# Mutating a minibinder against an RCK N-terminal domain-containing protein

The target was an RCK N-terminal domain-containing protein from Paenibacillus.

Target sequence: MEHQSELITYTLVAAPCVIGENFVKLLHIYQRPFAVLVNNSVEKQRMKQLGAKHIIEVDTVHHEAWEVPELPIGDVYLFEDSLTLCCRYLQMVRSWTTGNIVVVKTNPTPRLIYKALGADHVVHTNKDQVSFLLRSERPVG

Starting binder: NDLEEEEVVAKEFIARFRRLIREVKRELRRLRGGGNRRERRRLERRLRFLEDELARLEAALREFRRRMREEAAAQ

In silico complex, binder last:
């Protein structure tokens, strides 16, 4: 048995919007292992206020953040705020995980580029509801 | 208009990958004199990753544009 099968992986969340913040709150309340991805100090402080203990701050202007973080990353949830930011996060996290990369949108405009950049799923919600995403995180029981 | 925005972002990503590839190739040439086997191997893995992702992105963008033309023609 390999040691890696016993490692805890962290759900990675980029939450530059209210829906994403709600998901972070749910992960915190349900004590799920998670980390948050931010690109500025204001969002970093906001994530601390929501209960995040693992915060990965990156420079989305330069590609110097290509190195894989030390935390083992499982599934990734990128909450869309802008097309450009979401694409830059996708570019970075693509090499960080073998887990599923999910883009979560509230804007109904189709964005075909996300799957081309490596998103496994693009999920649309037209309400500020994210609890259904936790059901996909449940252990098989 | 939305299609133009996606195309601009896609082209920006391709340009960034090409620039990063050039930079990694330049660093590998600088290290050819030996002495830094671990760093050279790290950069070689990074180069392969970037080249593979660029090829995948270029292929996906071509398919992406083809689909958009088909949708426009169906209107």
């Amino acid at each position: 048995m390999e040691h890696q099968s016993e490692l805890i992986t962290y759900t990675l969340v980029a939450a530059p919007c209210v829906i994403g913040e709600n998901f972070v709150k749910l992960l915190h309340i349900y004590q799920r292992p998670f980390a948050v991805l931010v690109n500025n100090s204001v969002e970093k402080q906001r994530m601390k206020q929501l209960g995040a203990k693992h915060i990965i701050e990156v420079d989305t202007v330069h590609h110097e953040a290509w190195e894989v973080p030390e935390l083992p990353i499982g599934d990734v949830y990128l909450f869309e705020d802008s097309l450009t930011l979401c694409c830059r996060y996708l570019q970075m996290v693509r090499s960080w995980t073998t887990g599923n990369i999910v883009v979560v949108k509230t804007n109904p405009t189709p964005r075909l580029i996300y799957k081309a950049l490596g998103a496994d799923h693009v999920v649309h919600t037209n309400k500020d509801q994210v609890s259904f995403l936790l059901r996909s995180e449940r252990p098989v029981g | 208009n939305d299609l133009e925005e996606e195309e601009v972002v896609a082209k920006e990503f391709i340009a960034r990958f090409r620039r990063l590839i050039r930079e990694v190739k330049r660093e590998l040439r600088r290290l050819r004199g030996g002495g830094n086997r671990r760093e050279r191997r790290r950069l070689e893995r990074r180069l392969r990753f970037l080249e593979d992702e660029l090829a995948r992105l270029e292929a996906a963008l071509r398919e992406f544009r083809r689909r958009m033309r088909e949708e426009a023609a169906a209107q």

All structures and mutation effects described here came from computational prediction, and none was measured.

## 1. R46N+F64M

R46N+F64M moved predicted binding upward, and the variant became the running best. Both positions lay on the binder's second helix. R46 had rested against target W66, whereas asparagine found no lasting partner. M64 kept the phenylalanine's contact with target L112 but not with I113, and binder R56 lost its hydrogen bond to the backbone of target A116. These losses did not explain the gain.

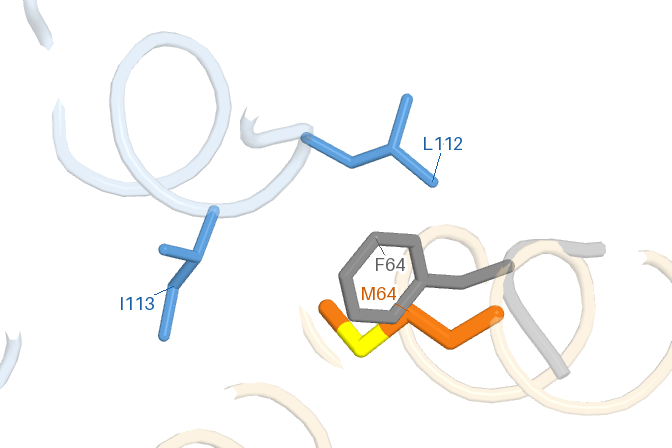
F64M beside target L112 and I113, with the old binder laid onto the new pose, the old side chain gray, the new one orange and target residues blue. Throughout, dashed lines are the polar contacts of just the one model drawn; only those that persist from model to model count as bonds in the text.

## 2. V9N+A10W

Following V9N+A10W, the target was predicted to be bound far worse than by the running best. On the binder's first helix, V9 had sat against target L83, C87 and I113, while A10 had grazed I113. The variant could not be placed reliably. A polar amide on that hydrophobic patch, a bulky indole next to it, or both may have been responsible.

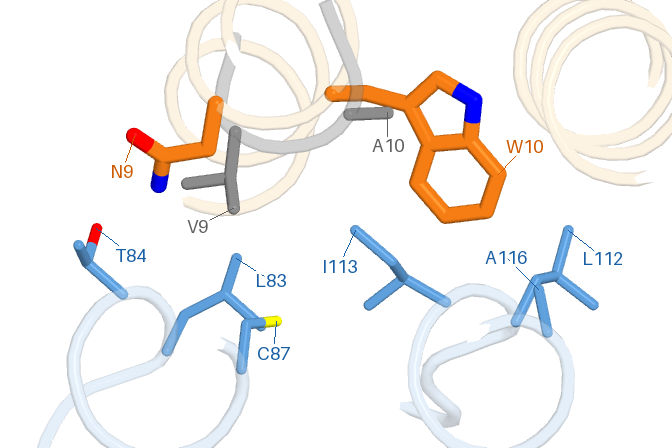
V9N+A10W laid onto the earlier design's pose, near target L83, C87 and I113.

## 3. E5K+R19G

In the E5K+R19G variant, the binder's modelled hold was weaker. Binder E5 had touched target L83 and formed a salt bridge with R111, while binder R19 had no regular partner. No dependable pose emerged, but lysine would be expected to repel target R111, and glycine could have destabilized the first helix.

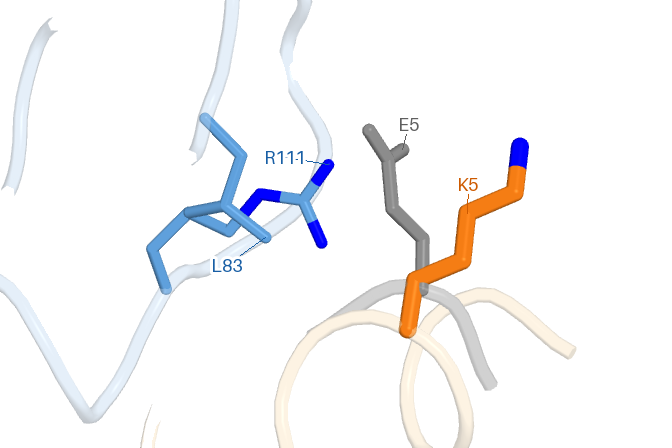
E5K with target L83 and R111.

## 4. E5Q+R16Y+F17M

For E5Q+R16Y+F17M, the prediction was reduced binding. E5Q removed the charge that had paired with target R111. Binder R16 had hydrogen-bonded to target Q91 and the H63 backbone, while F17 had only brushed target Q91 and L117. The new binding geometry was uncertain, so the loss of those polar interactions remained only a plausible cause.

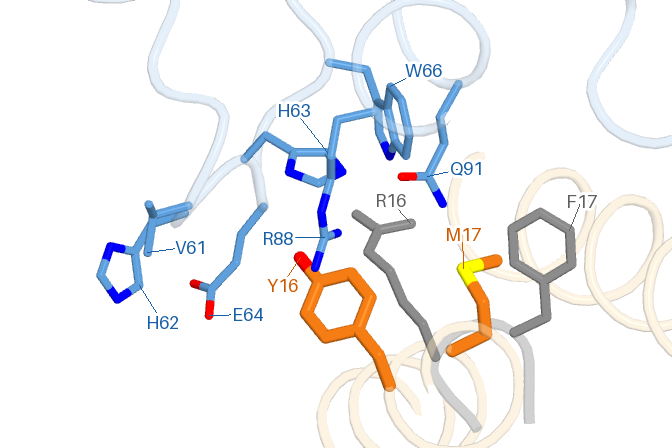
R16Y and F17M near target H63, W66, R88 and Q91.

## 5. E53Q

E53Q tightened the binder's predicted grip and was carried forward. This second-helix position exchanged a salt bridge with target R94 for a hydrogen bond to the backbone of target L117. Binder R56 also settled against target A116 and no longer lay near the like charge of R94. Unlike glutamate, glutamine can donate a hydrogen bond, which probably suited this stretch of backbone.

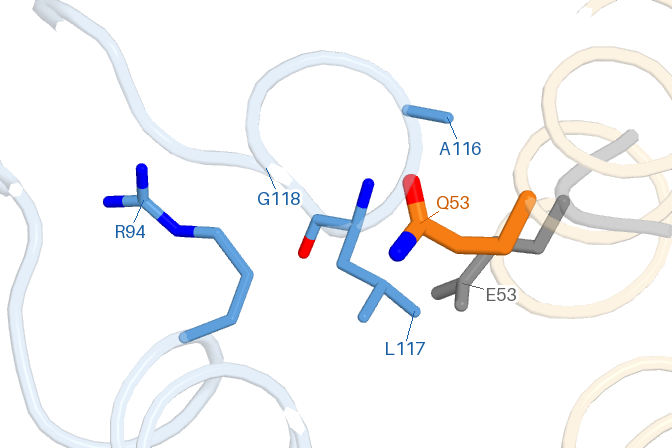
E53Q among target R94, A116, L117 and G118.

## 6. V24S+F49D

Predicted affinity went up with V24S+F49D, and both mutations were kept. On the second helix, F49 had leaned on target R94, and aspartate made a salt bridge to it instead. Binder position 24 stayed out of steady contact. Binder D2 gained a hydrogen bond to target T109, while Q53 traded its bond to target L117 for packing against R94. The new charge pair may have helped, though it was not tested alone.

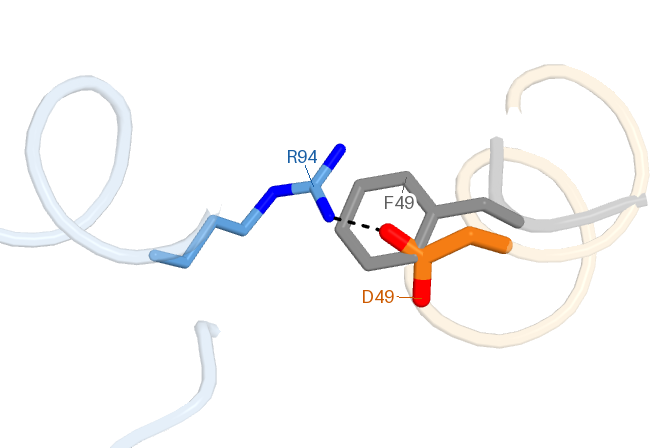
F49D beside target R94.

## 7. F13M+E23R

With F13M+E23R, computed binding shifted upward, giving a new running best. In the middle of the first helix, methionine reached the same target residues as phenylalanine: C87, R88, Q91 and L117. Farther along, R23 met target W66, where E23 had had no steady partner. Flexible packing or this longer interface could have accounted for the gain, which came despite binder D49 losing its salt bridge.

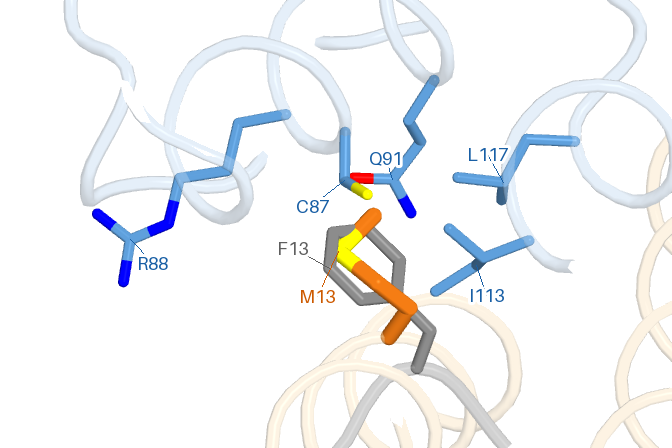
F13M against target C87, R88, Q91 and L117.

## 8. D2P+E27K

After D2P+E27K, the target was expected to be bound about as well as by the running best, and the pair was not adopted. At the start of the first helix, proline lost the aspartate's hydrogen bond to target T109 but kept the packing there and the backbone hydrogen bond to target R111. Binder position 27 made no lasting contact either way. The bond to T109 therefore seemed dispensable.

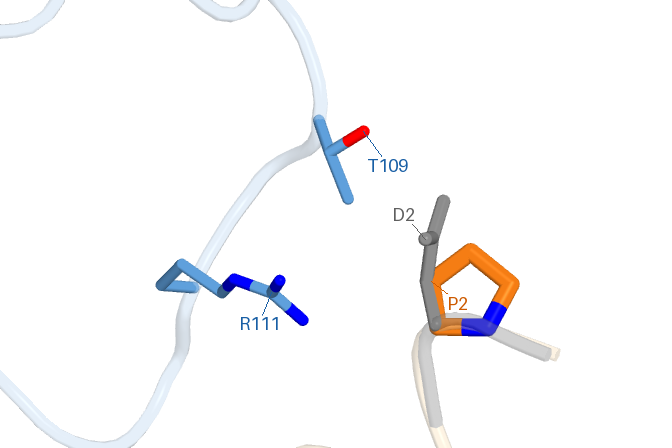
D2P with target T109 and R111.

## 9. D2A+E6N

The predicted hold of the D2A+E6N variant was much weaker. Binder E6 had formed a salt bridge with target R111, hydrogen-bonded to the backbone of L112 and I113, and packed against these residues and L83. The shorter, neutral asparagine only touched R111 and bonded to the target's P110 backbone. Binder A2 scarcely reached target T109 and R111. Together, the mutations appeared to unfasten this end of the helix.

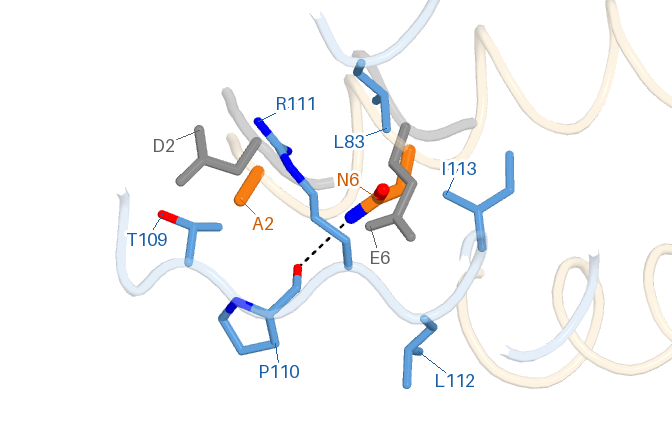
D2A+E6N near target L83 and the stretch from T109 to I113.

## 10. A10T+F17T+N46F

A10T+F17T+N46F was predicted to enhance binding and became the running best. Binder T10, like alanine, only skimmed target I113. T17 replaced packing against target Q91 and L117 with a hydrogen bond to Q91. F46 lay against target A65 and S95, where asparagine had merely grazed W66. Elsewhere, binder R42 reached target V68, and Q53 bonded to target Q91 and the L117 backbone. Both polar and packing gains may have contributed.

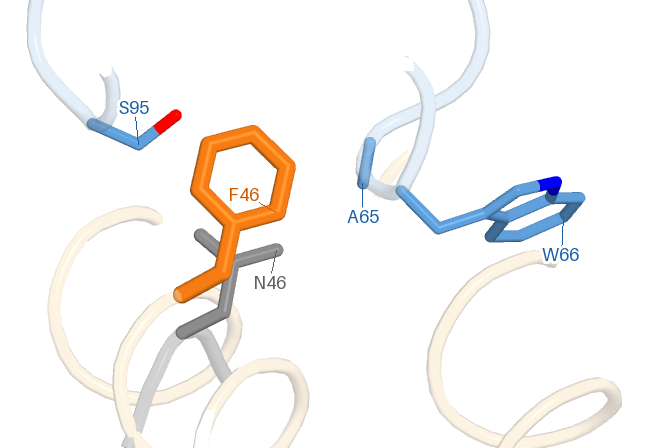
N46F beside target A65, W66 and S95.

## 11. E6H

Altering the binder by E6H loosened its modelled grip. Histidine packed along target R111, L112 and I113 and kept the hydrogen bond to the I113 backbone, but lost the R111 salt bridge and the L112 backbone bond. Binder D2 also lost its backbone bond to R111. This single mutation suggested that the site needed a carboxylate, able to pair with arginine while accepting backbone hydrogen bonds.

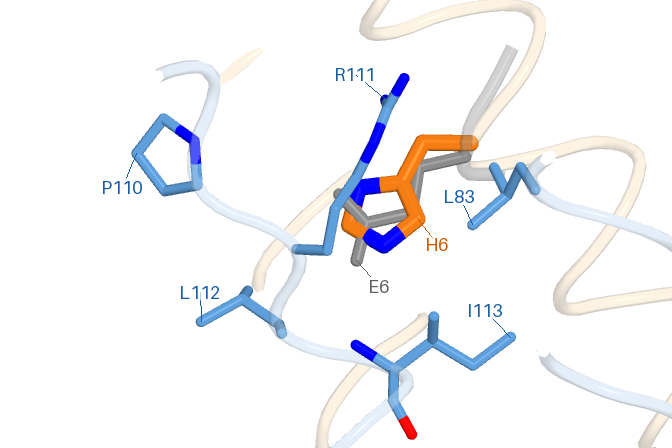
E6H with target L83, R111, L112 and I113.

## 12. M13D+M64P

Predicted affinity fell sharply for M13D+M64P. Binder M13 had nestled among target C87, R88, Q91 and L117, and M64 had touched target L112. The variant had no trustworthy pose. Burying an aspartate is costly and proline disrupts helices, so either mutation could have done the damage.

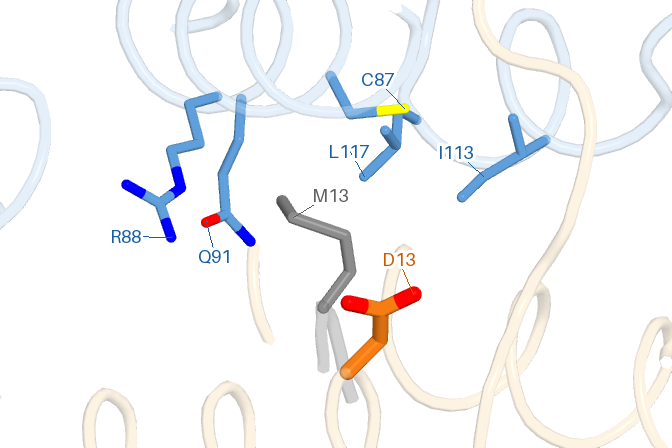
M13D laid onto the earlier design's pose, near target C87, R88, Q91 and L117.

## 13. R16S+Q53F

R16S+Q53F sent computed binding steeply downward. Binder R16 had bonded to the backbone of target T60 and lain against R88 despite their like charges; serine bonded to R88 instead. F53 packed against target Q91, R94 and L117 but could not reproduce the glutamine's hydrogen bonds. Binder D52 gained a salt bridge to target R94, while E6 lost its own to target R111. The new contacts apparently did not compensate.

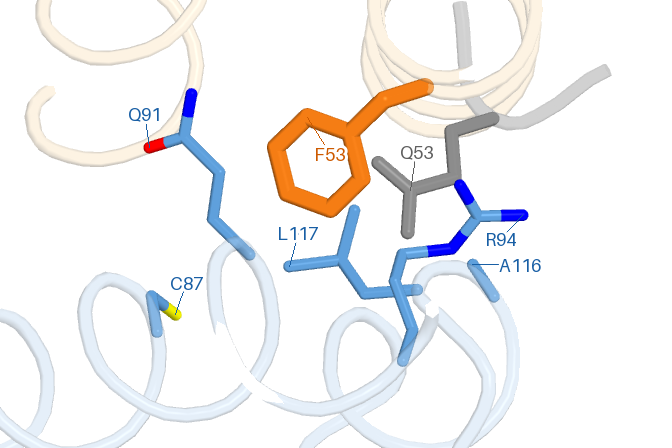
Q53F among target Q91, R94, A116 and L117.

## 14. E5Q+V9I+T10Y

Following E5Q+V9I+T10Y, predicted binding was far poorer than for the running best. Binder Q5 let go of target L83 and R111, while I9 touched L83 as valine had. Y10 gained packing and a backbone hydrogen bond at target I113, yet binder D2 lost its bonds to target T109 and R111. The missing charge or the added bulk may have unsettled the start of the helix.

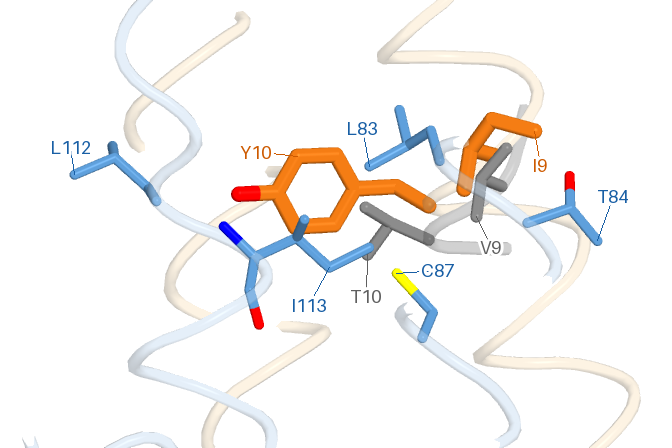
V9I and T10Y near target L83, C87 and I113.

## 15. D2E+V9Y+R16Y

In the D2E+V9Y+R16Y variant, the computed hold was much weaker. Binder E2 preserved the aspartate's contacts, and Y9 extended from target L83 onto T84 and C87. Y16 rested on target Q91, giving up the arginine's contacts with T60 and R88. Binder E6 and M13 also lost some packing, so the large rings may have disturbed how the helix sat.

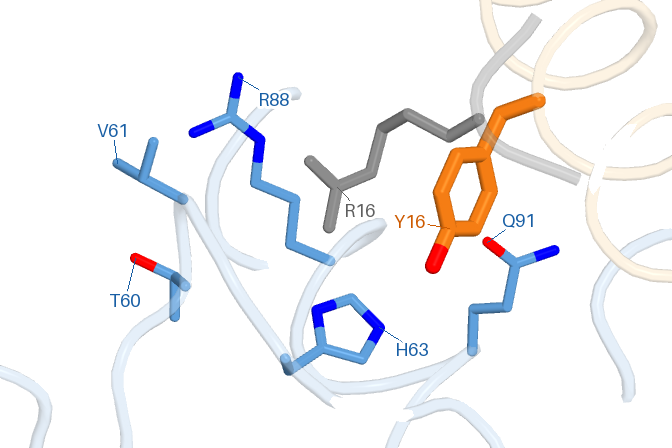
R16Y with target T60, H63, R88 and Q91.

## 16. M13Y+R16T+A60M

The prediction for M13Y+R16T+A60M was greatly reduced binding. Binder Y13 kept the methionine's partners and added a bond to the backbone of target R88. On the second helix, M60 packed against target L112 and I113, where alanine had hardly made contact. However, T16 left the interface, and binder T17 and Q53 lost their bonds to target Q91 and L117, respectively. Those losses perhaps outweighed the additions.

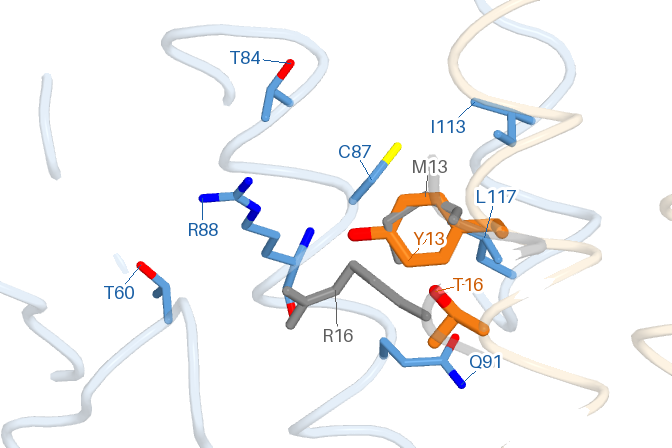
M13Y and R16T near target T60, C87, R88, Q91 and L117.

## 17. R23N+F46V+D49L

R23N+F46V+D49L tightened the predicted grip, and all three mutations were kept. Binder N23 replaced the arginine's salt bridge to target E64 with a hydrogen bond and still touched E64 and W66. V46 maintained contact with target A65 and S95. L49 also reached S95, where aspartate had lacked a steady partner, and binder L20 met target Q91. The extra nonpolar packing may have helped, but no mutation could be singled out.

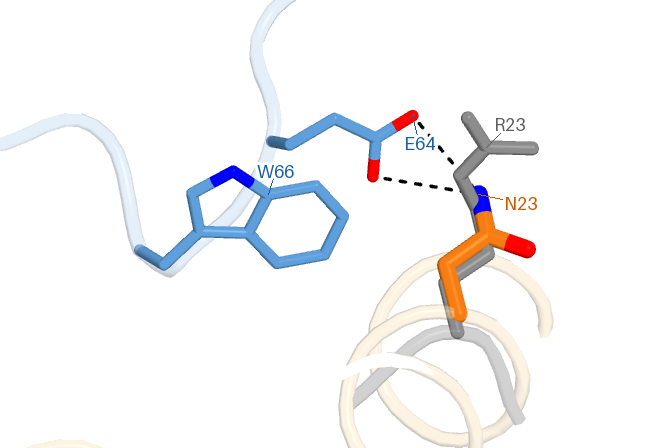
R23N beside target E64 and W66.

## The final design and what the target wants

Variant 17 was the best overall, with a confidently modelled interface and far better predicted binding than the start. It carried A10T+F13M+F17T+E23N+V24S+R46V+F49L+E53Q+F64M.

Final binder: NDLEEEEVVTKEMIARTRRLIRNSKRELRRLRGGGNRRERRRLERVLRLLEDQLARLEAALREMRRRMREEAAAQ

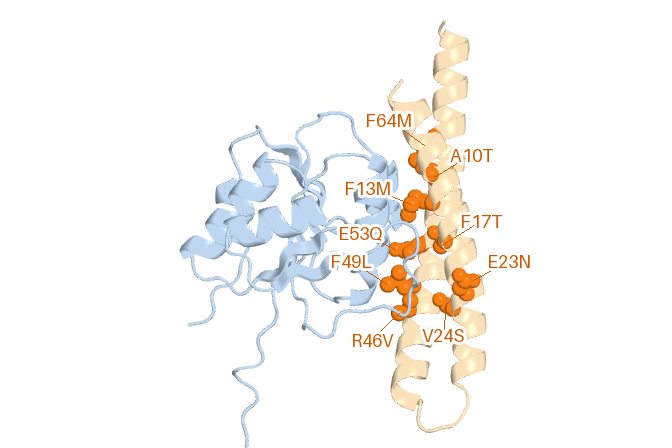
The final complex, with the target pale blue, the binder pale orange and side chains that differ from the start as orange spheres.

The predictions favored glutamates at binder positions 5 and 6, facing target R111. The evidence was most direct for E6, which also held the target backbone at L112 and I113. They also favored moderately sized hydrophobic side chains on the first helix: V9 against target L83 and C87, and M13 among target C87, R88, Q91 and L117. Around target Q91, they favored the hydrogen-bonding binder residues R16, T17 and Q53, with E53Q the only improvement traced to a single mutation.

At the edges, the favored design placed a polar N23 against target E64 and W66, aliphatic V46 and L49 against target S95, and hydrophobic L57 and M64 over target L112, I113 and L117. Binder positions 46 and 49 accepted quite varied side chains.

The predictions disfavored variants that removed either glutamate, replaced R16 or V9, put large aromatics at binder positions 10 or 53, placed aspartate or tyrosine at 13, or introduced glycine or proline within a helix. Most of these mutations came in combination, so their individual costs remained uncertain.